# A helical minibinder on a bacterial DUF814 domain

The starting design was a 92-residue minibinder that rested its fourth and fifth helices against the target, a bacterial DUF814 domain-containing protein.

Target sequence: MRDSSNGFTESNRQAEARRVALTDSKPRIVVYELPGEWTLLVGATDVDNDYLSTTLVERDDWWFHADGAPGSHVILRSKPGERPGRETLRQAAAVAAYHSKARTAGTVRVYCTRGRYVRKPHGAETGTVEVSKGTVMKVRPDKNFAIRLSPKAKLEAPQRVNHN

Starting binder sequence: MDIKEILKEILKQFVDSLLKYGDLEGFIKEFKEEKNRDLLEGLSDEEIELLEEILEIIFRRFKRRKKRGKSYKQLLKNLYKDADTYVDVYFQ

Co-folded model of the target and the binder:
Amino acid sequence: MRDSSNGFTESNRQAEARRVALTDSKPRIVVYELPGEWTLLVGATDVDNDYLSTTLVERDDWWFHADGAPGSHVILRSKPGERPGRETLRQAAAVAAYHSKARTAGTVRVYCTRGRYVRKPHGAETGTVEVSKGTVMKVRPDKNFAIRLSPKAKLEAPQRVNHN
Amino acid sequence: MDIKEILKEILKQFVDSLLKYGDLEGFIKEFKEEKNRDLLEGLSDEEIELLEEILEIIFRRFKRRKKRGKSYKQLLKNLYKDADTYVDVYFQ
Repeated sequence: MRDSSNGFTESNRQAEARRVALTDSKPRIVVYELPGEWTLLVGATDVDNDYLSTTLVERDDWWFHADGAPGSHVILRSKPGERPGRETLRQAAAVAAYHSKARTAGTVRVYCTRGRYVRKPHGAETGTVEVSKGTVMKVRPDKNFAIRLSPKAKLEAPQRVNHN
Repeated sequence: MDIKEILKEILKQFVDSLLKYGDLEGFIKEFKEEKNRDLLEGLSDEEIELLEEILEIIFRRFKRRKKRGKSYKQLLKNLYKDADTYVDVYFQ
């Protein structure tokens, strides 16, 4: 029983929903490092994709999503004083293709734009954004070059235990 | 002080330690000791462990960039950019 009291309905339900959202929807962004110490952020769910594309994204980031297929939203985080080269952009797109429903295709179309051109239309469904001024890249799904930067993954690979 | 401010204060101490000792491993050791107890008060053990893991990632990337000859100014900008990113991802 969620709420049997009418006095509990609006204020208490909003507070409980926020608490549940904080505990259940705490973003599960998958974080990768690409060669050159680039940070790649990948949404795991529609809620994570919303957070990534409406809140976490910065204007100068690169945003990626499989074109015409469901998939994760992917951000290549901008770096002060550096621009990603063609290969870094290809790698980010390949990871986006890997995290899409088209991942079993040999070549996947991936849309790429800048963070400033990503917006959430009023009333849009969770995980849905509008994008513009991008280009389409054709890439093979791949993440072999990407290193997952996760506290859990780091704890599961205890490379620091050298007994000297 | 919120978690971002705590992380930035710890990074200031890292910069000071780097100037004094030039040693990432020395800073990590000092962080785990009582030096930062006041800053960490109020955080859960889980939050402290996560913060330590984030700091290790950030410092490893700093070390790699330094090895590639990035200027000191650029190293600091990237350090703080990484901190902002990972705090937003893990501590929203």

All structures and binding effects here were model predictions, and experiments might show otherwise.

Helix 4 of the binder touched target Leu149 and Pro151 and presented a row of arginines to target Glu33 and Glu37. Helix 5 ran past the target loop from Arg77 to Glu82 and ended on a largely nonpolar patch including target Ile29, Val31, Leu41 and Leu56. Each mutant was compared with the baseline, the best design up to that point.

## Binder position 81 and the helix 4 edge

Putting Lys81Phe into the binder lowered predicted affinity sharply. The lysine on helix 5 had formed a salt bridge with target Glu58, hydrogen-bonded to Ser78 and packed against Arg77 and Pro80. Phenylalanine still lay against that loop, but both polar interactions disappeared and the pose shifted. Packing alone was apparently a poor replacement for a charged tip.

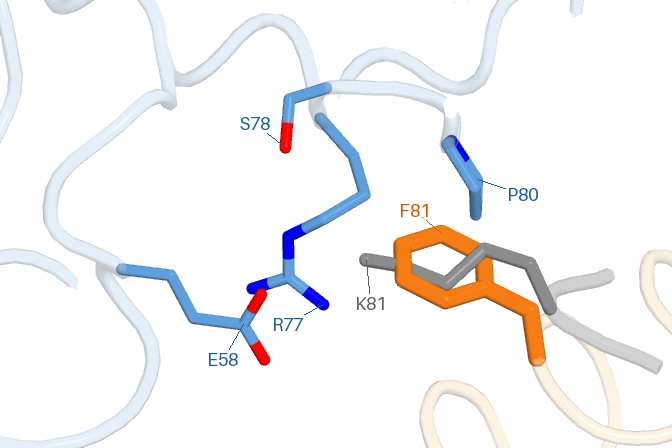
Lys81Phe beside target Glu58, Arg77, Ser78 and Pro80, with the old side chain gray, the new one orange and target residues blue. Dashes in these pictures mark polar contacts in a single prediction; a bond that most other predictions lack is treated as absent in the text.

After Glu53Asp, modelled binding was essentially unchanged. The shorter acid on helix 4 kept its contact with target Pro151 and, in a shifted pose, also touched Lys152 and hydrogen-bonded to its backbone. Binder Arg61 and Arg64 meanwhile stopped packing against target Glu37, so gains and losses may have cancelled.

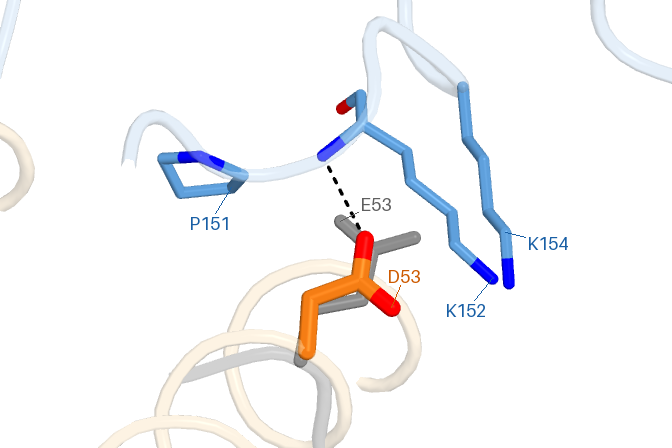
Glu53Asp near target Pro151, Lys152 and Lys154, with the old binder laid onto the new pose.

## Along helix 5 and its flanks

Carrying Leu50Asp/Asn78Tyr/Asp88Tyr, the computed complex appeared far less stable than the baseline. No reliable pose emerged. Binder Leu50 had rested on target Pro151, Asn78 had only grazed Lys79 and Pro80, and Asp88 had packed on Leu56 while its backbone hydrogen-bonded to Tyr51. A new charge against proline or new bulk against leucine could have been harmful, but this mutant did not separate the causes.

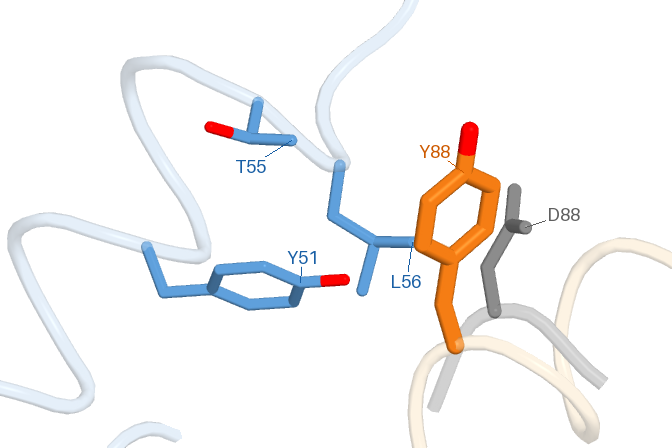
Asp88Tyr with target Tyr51, Thr55 and Leu56.

Under Lys70Ala/Thr85Ser/Val89Gly, predicted binding was severely impaired, again without a dependable pose. Binder Lys70 had paired with target Glu82, Thr85 had touched Leu41 and hydrogen-bonded to Arg77, and Val89 had covered Ile29 and Leu41. Trimming positions 85 and 89 plausibly removed nonpolar cover, and glycine also tends to weaken helices, though no substitution could be blamed individually.

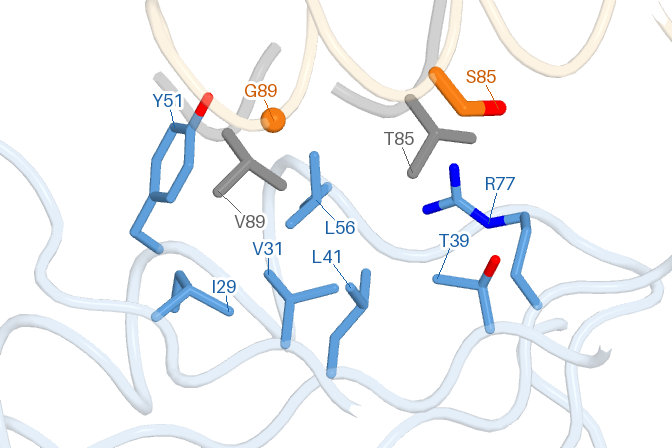
Val89Gly and Thr85Ser, laid onto the earlier pose, among target Ile29, Val31, Thr39, Leu41, Tyr51, Leu56 and Arg77.

With Arg68His/Lys77Arg/Gln92Lys in the binder, predicted affinity held. Histidine replaced the salt bridge to target Glu37 with a hydrogen bond, and arginine lay on target Pro80 as lysine had. The terminal lysine still packed on target Tyr51 but lost the glutamine's hydrogen bond to it and its contact with Pro27. These peripheral positions seemed tolerant, and the baseline was retained.

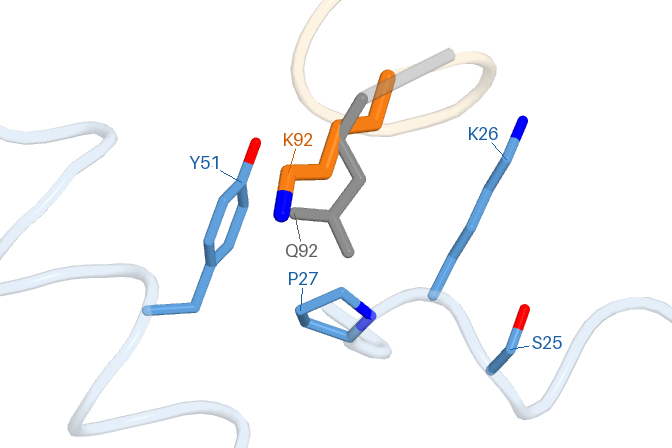
Gln92Lys near target Ser25, Lys26, Pro27 and Tyr51.

Modelled binding after Lys81Gln was reduced. Glutamine hydrogen-bonded to the backbone of target Ser78, but it made no salt bridge with Glu58 and lost the packing on Arg77 and Pro80. Since neither an aromatic nor a neutral polar residue had matched lysine, the positive charge probably mattered.

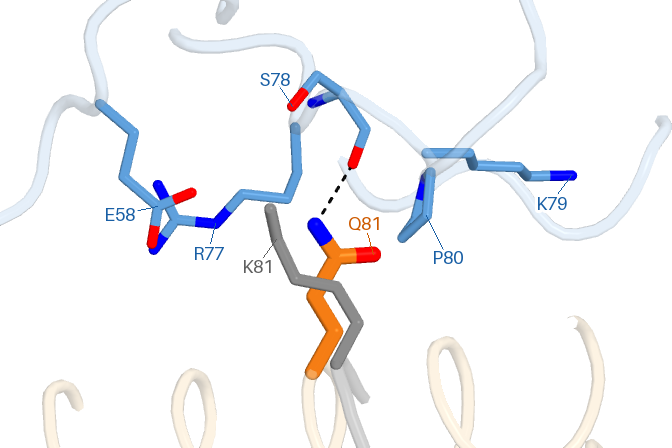
Lys81Gln with target Glu58, Arg77, Ser78, Lys79 and Pro80.

The complex bearing Gln74Ile/Lys81Ser/Asp88Trp was predicted to be much less stable than the baseline, and its pose was uncertain. Isoleucine could not supply the side-chain hydrogen bond from binder Gln74 to the backbone of target Pro80. Serine lacked the charge to pair with target Glu58, and tryptophan added bulk where aspartate had met target Leu56. Any of these might have contributed.

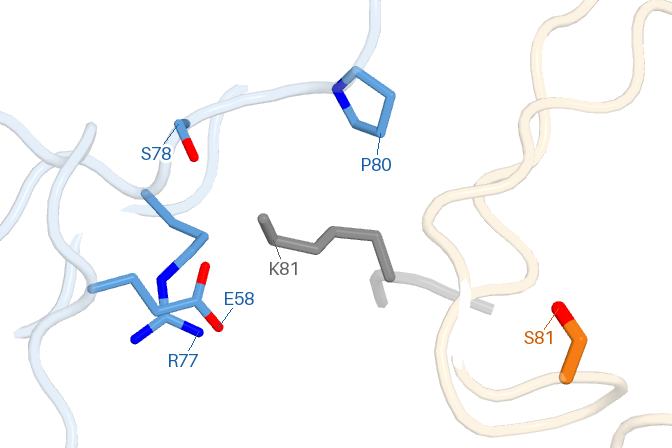
Lys81Ser, laid onto the earlier pose, with target Glu58, Arg77, Ser78 and Pro80.

## The target strands and the neighbouring loops

Computed binding was impaired by Tyr86Glu. This helix 5 tyrosine had only brushed target Val31, Thr39 and Leu149, and glutamate brushed Val31 alone. Such light contacts hardly explained the loss, although a charge may have been unwelcome beside this mostly nonpolar surface.

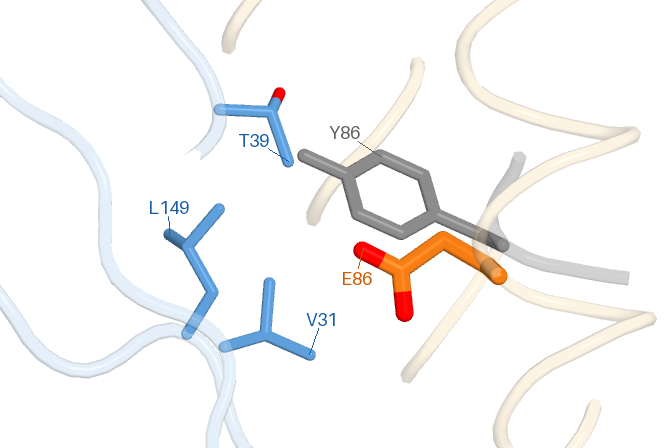
Tyr86Glu facing target Val31, Thr39 and Leu149.

When Tyr90Ile was introduced, predicted affinity fell. Near the end of helix 5, the tyrosine had spanned target Val31 and Pro151 and hydrogen-bonded to the backbone of Leu149. Isoleucine kept only the Pro151 contact, and the pose moved. The site seemed to need more reach than a short branched side chain offered.

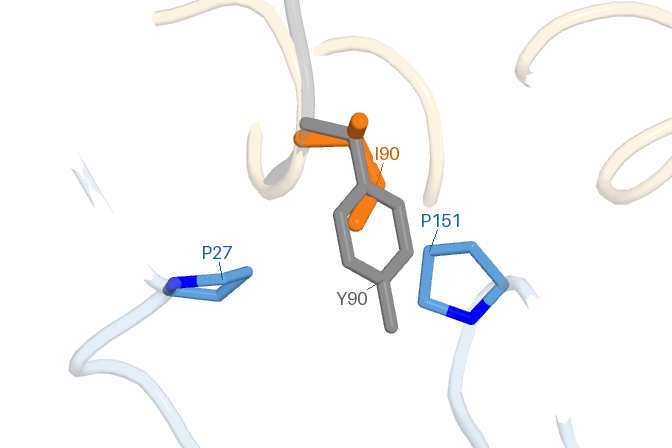
Tyr90Ile with target Pro27 and Pro151, the old binder laid onto the new pose.

After Lys70Ile/Asn78Tyr/Tyr90Trp, modelled binding improved. In a shifted pose, Ile70 made no steady contact, giving up the salt bridge to target Glu82. Binder Tyr78, however, hydrogen-bonded to that glutamate and packed on target Lys79, Pro80 and Glu82, where asparagine had scarcely touched the loop. Binder Trp90 lost the tyrosine's hydrogen bond but covered target Val31, Leu149 and Pro151. Broader aromatic packing was a plausible explanation, though the credit could not be divided. All three substitutions entered the new baseline.

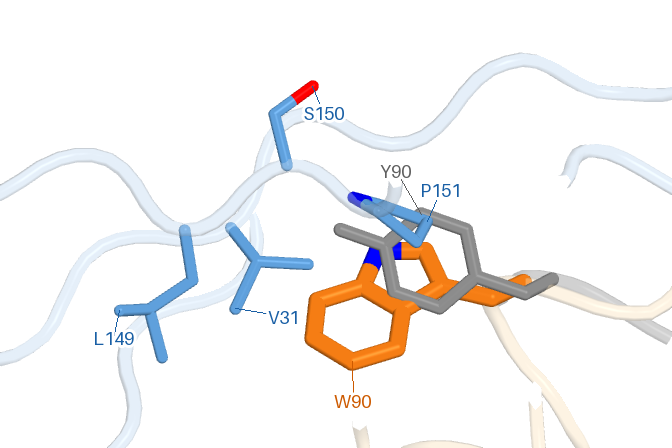
Tyr90Trp against target Val31, Leu149, Ser150 and Pro151, with the old binder laid onto the new pose.

Carrying Glu41Arg/Glu46Leu/Lys81Glu, the modelled complex looked far less stable than this baseline and had no trustworthy pose. Binder Glu41, in a loop, had made no lasting contact, and Glu46 on helix 4 had touched target Leu155. The reversal at position 81 was the likeliest cause, since it would set an acid against target Glu58, but it was not tested alone.

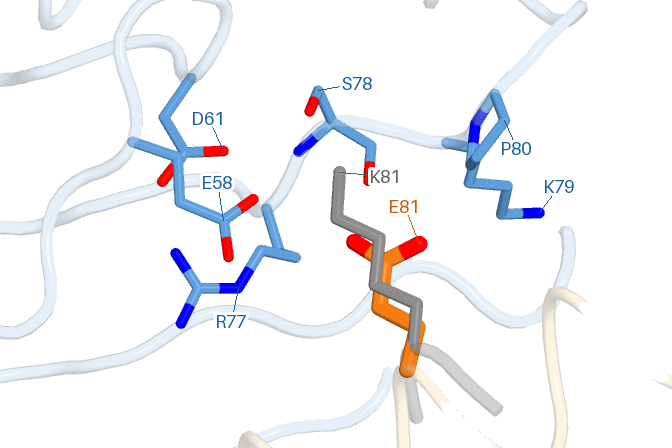
Lys81Glu with target Glu58, Asp61, Arg77, Ser78, Lys79 and Pro80.

## Binder helices 3 and 4

Predicted binding was preserved under Leu40Phe. Neither side chain at this helix 3 position touched the target steadily. The pose shifted and some contacts changed elsewhere, including the loss of binder Val89 packing on target Val31, with no net benefit.

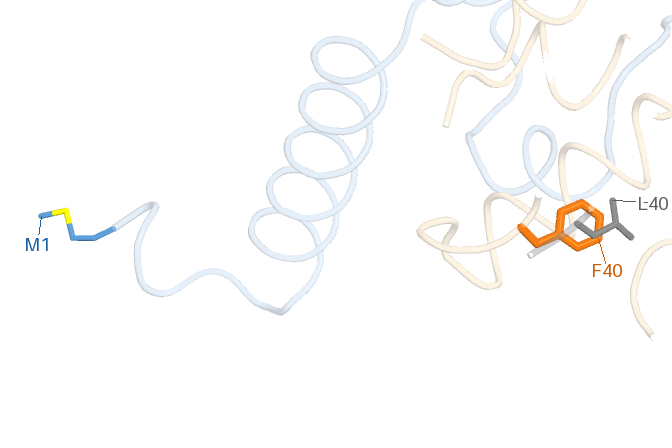
Leu40Phe, shown with target Met1.

When the binder received Glu33Lys/Leu39Ile/Leu50Pro, predicted affinity stayed level. Binder positions 33 and 39 had no steady target contact before or after. Proline at position 50 packed on target Pro151 as leucine had, while binder Glu53 lost a hydrogen bond to the backbone of target Lys152. Proline often disrupts helices, but it seemed tolerated this early in helix 4. These substitutions were not kept.

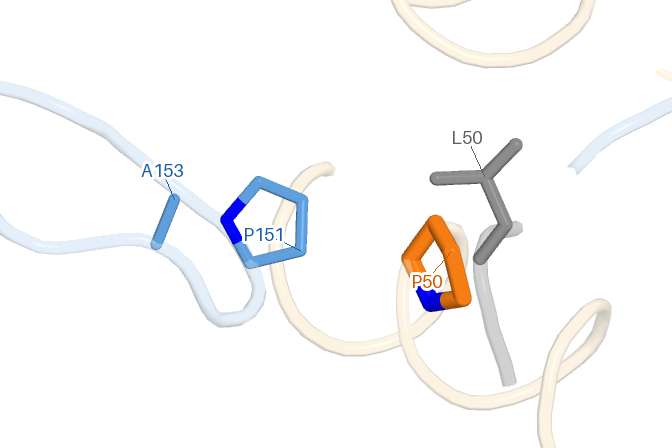
Leu50Pro beside target Pro151 and Ala153.

Following Ile57Thr, computed binding was reduced. Both side chains made only glancing contact with target Leu149, so the direct contacts gave little explanation. The pose shifted, however, and binder Tyr86 lost a hydrogen bond to target Thr39 while binder Arg65 came off target Lys79. The isoleucine may have helped to seat helix 4.

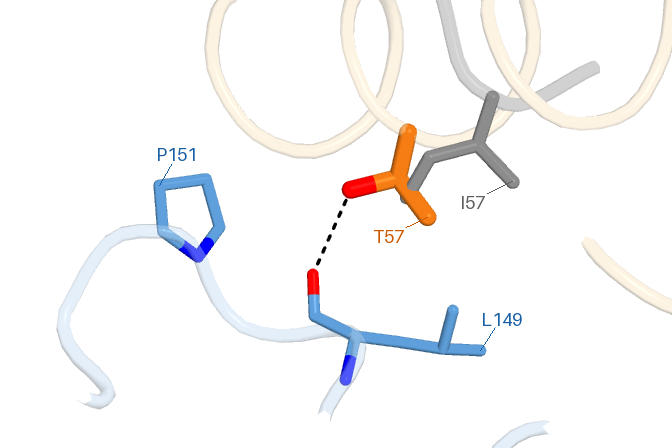
Ile57Thr near target Leu149 and Pro151.

With Arg64Lys, the complex was predicted to be more stable than the baseline. Arginine had bridged to both target Glu33 and Glu37. Lysine kept the packing and salt bridge with Glu37, while binder Arg60 took up a salt bridge with target Glu33. Sharing the acids between residues may have suited their spacing better, despite some lost packing by binder Thr85, Val89 and Trp90. This mutant became the baseline.

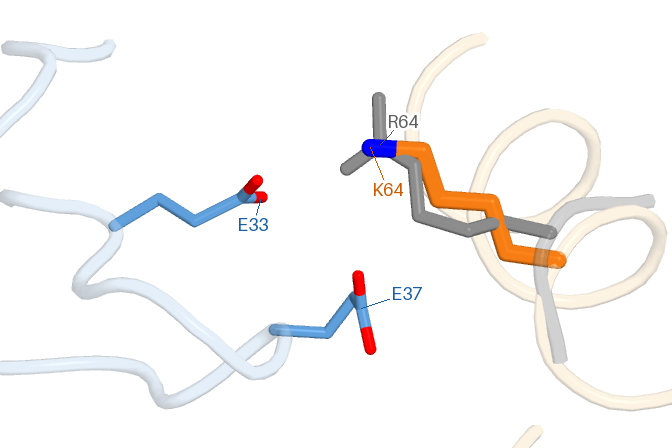
Arg64Lys with target Glu33 and Glu37.

## The two ends of helix 5

Under Val89Ile, modelled binding was preserved. The larger side chain stayed on target Leu41 and Leu56 and exchanged Ile29 for Val31, while binder Asp88 lost its packing on Leu56. The extra carbon appeared to redistribute contact without improving it, and valine was retained.

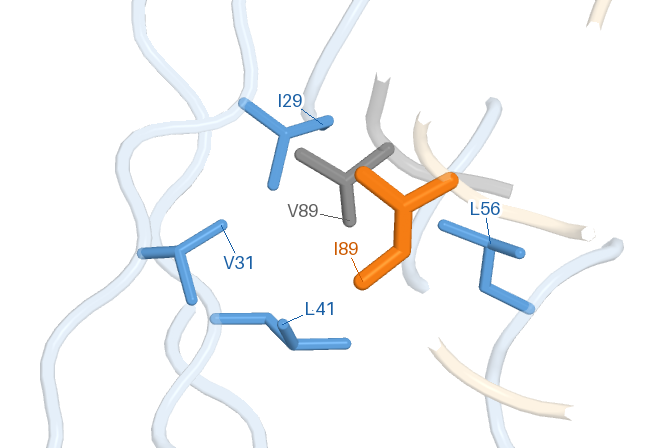
Val89Ile among target Ile29, Val31, Leu41 and Leu56, with the old binder laid onto the new pose.

Introducing Asp88Tyr alone caused a steep fall in predicted affinity. Tyrosine packed on target Leu56 as aspartate had, but the pose shifted, binder Arg60 lost its salt bridge with target Glu33, and binder Tyr86 left target Val31. The ring may have been too bulky to fit without displacing the binder. That reading also fitted the earlier combined mutants with tyrosine or tryptophan here.

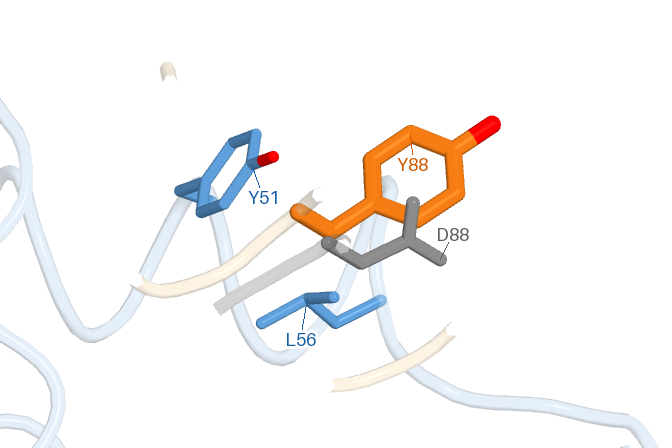
Asp88Tyr beside target Tyr51 and Leu56.

After Gln74Asp, predicted binding was greatly reduced. Glutamine had hydrogen-bonded to the backbone of target Pro80, whereas aspartate merely packed against that residue, and binder Lys81 lost its own contact with it. A proline backbone offers only a carbonyl acceptor, which suits an amide donor but not a carboxylate. This mismatch probably outweighed gains elsewhere, including a salt bridge from binder Glu49 to target Lys154.

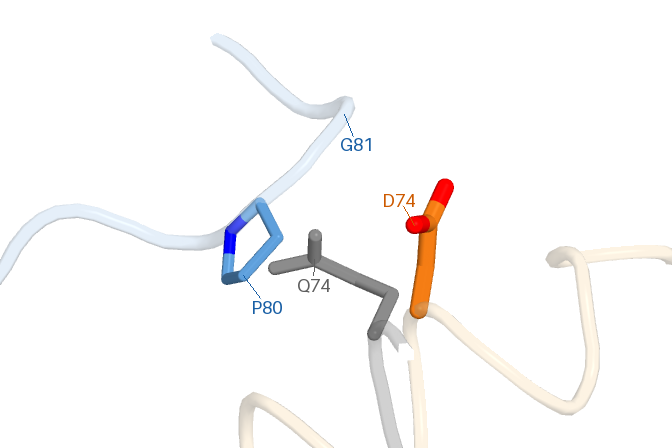
Gln74Asp with target Pro80 and Gly81, the old binder laid onto the new pose.

## The complete interface

The best design carried Lys70Ile/Asn78Tyr/Tyr90Trp from one mutant and Arg64Lys from another. It was predicted to bind far better than the starting design, and its interface was modelled with confidence.

Final binder sequence: MDIKEILKEILKQFVDSLLKYGDLEGFIKEFKEEKNRDLLEGLSDEEIELLEEILEIIFRRFKKRKKRGISYKQLLKYLYKDADTYVDVWFQ

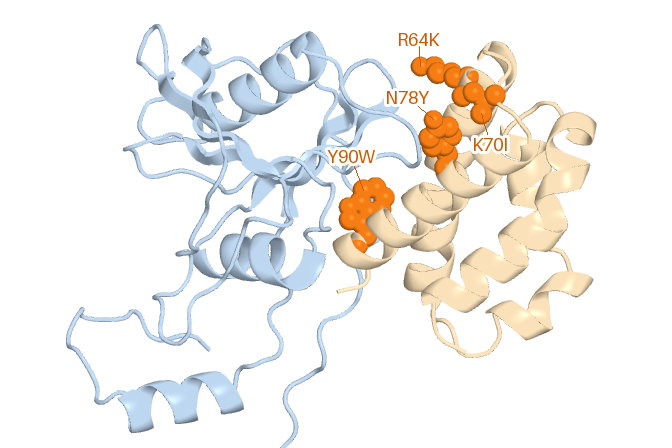
The whole final complex, with the target pale blue, the binder pale orange and the side chains that differ from the start as orange spheres.

At the target loop around Pro80, the predictions favored a long, positively charged side chain at binder position 81, where lysine reached target Glu58 and Ser78. They also favored a hydrogen-bond donor at binder position 74, and the best design added tyrosine at 78 to cover the loop and meet target Glu82. Opposite target Glu33 and Glu37, they favored basic residues on helix 4, with lysine preferred to arginine at binder position 64.

On the nonpolar surface, the predictions favored large aromatics at binder positions 86 and 90, valine or isoleucine at 89, isoleucine over threonine at 57, and the compact aspartate at 88. They weighed against removing the charge at 81, placing acids at 74 or 86, shortening the side chain at 90 and putting a bulky ring at 88. The substitutions tried in helix 3, which made no steady contact with the target, brought no predicted gain.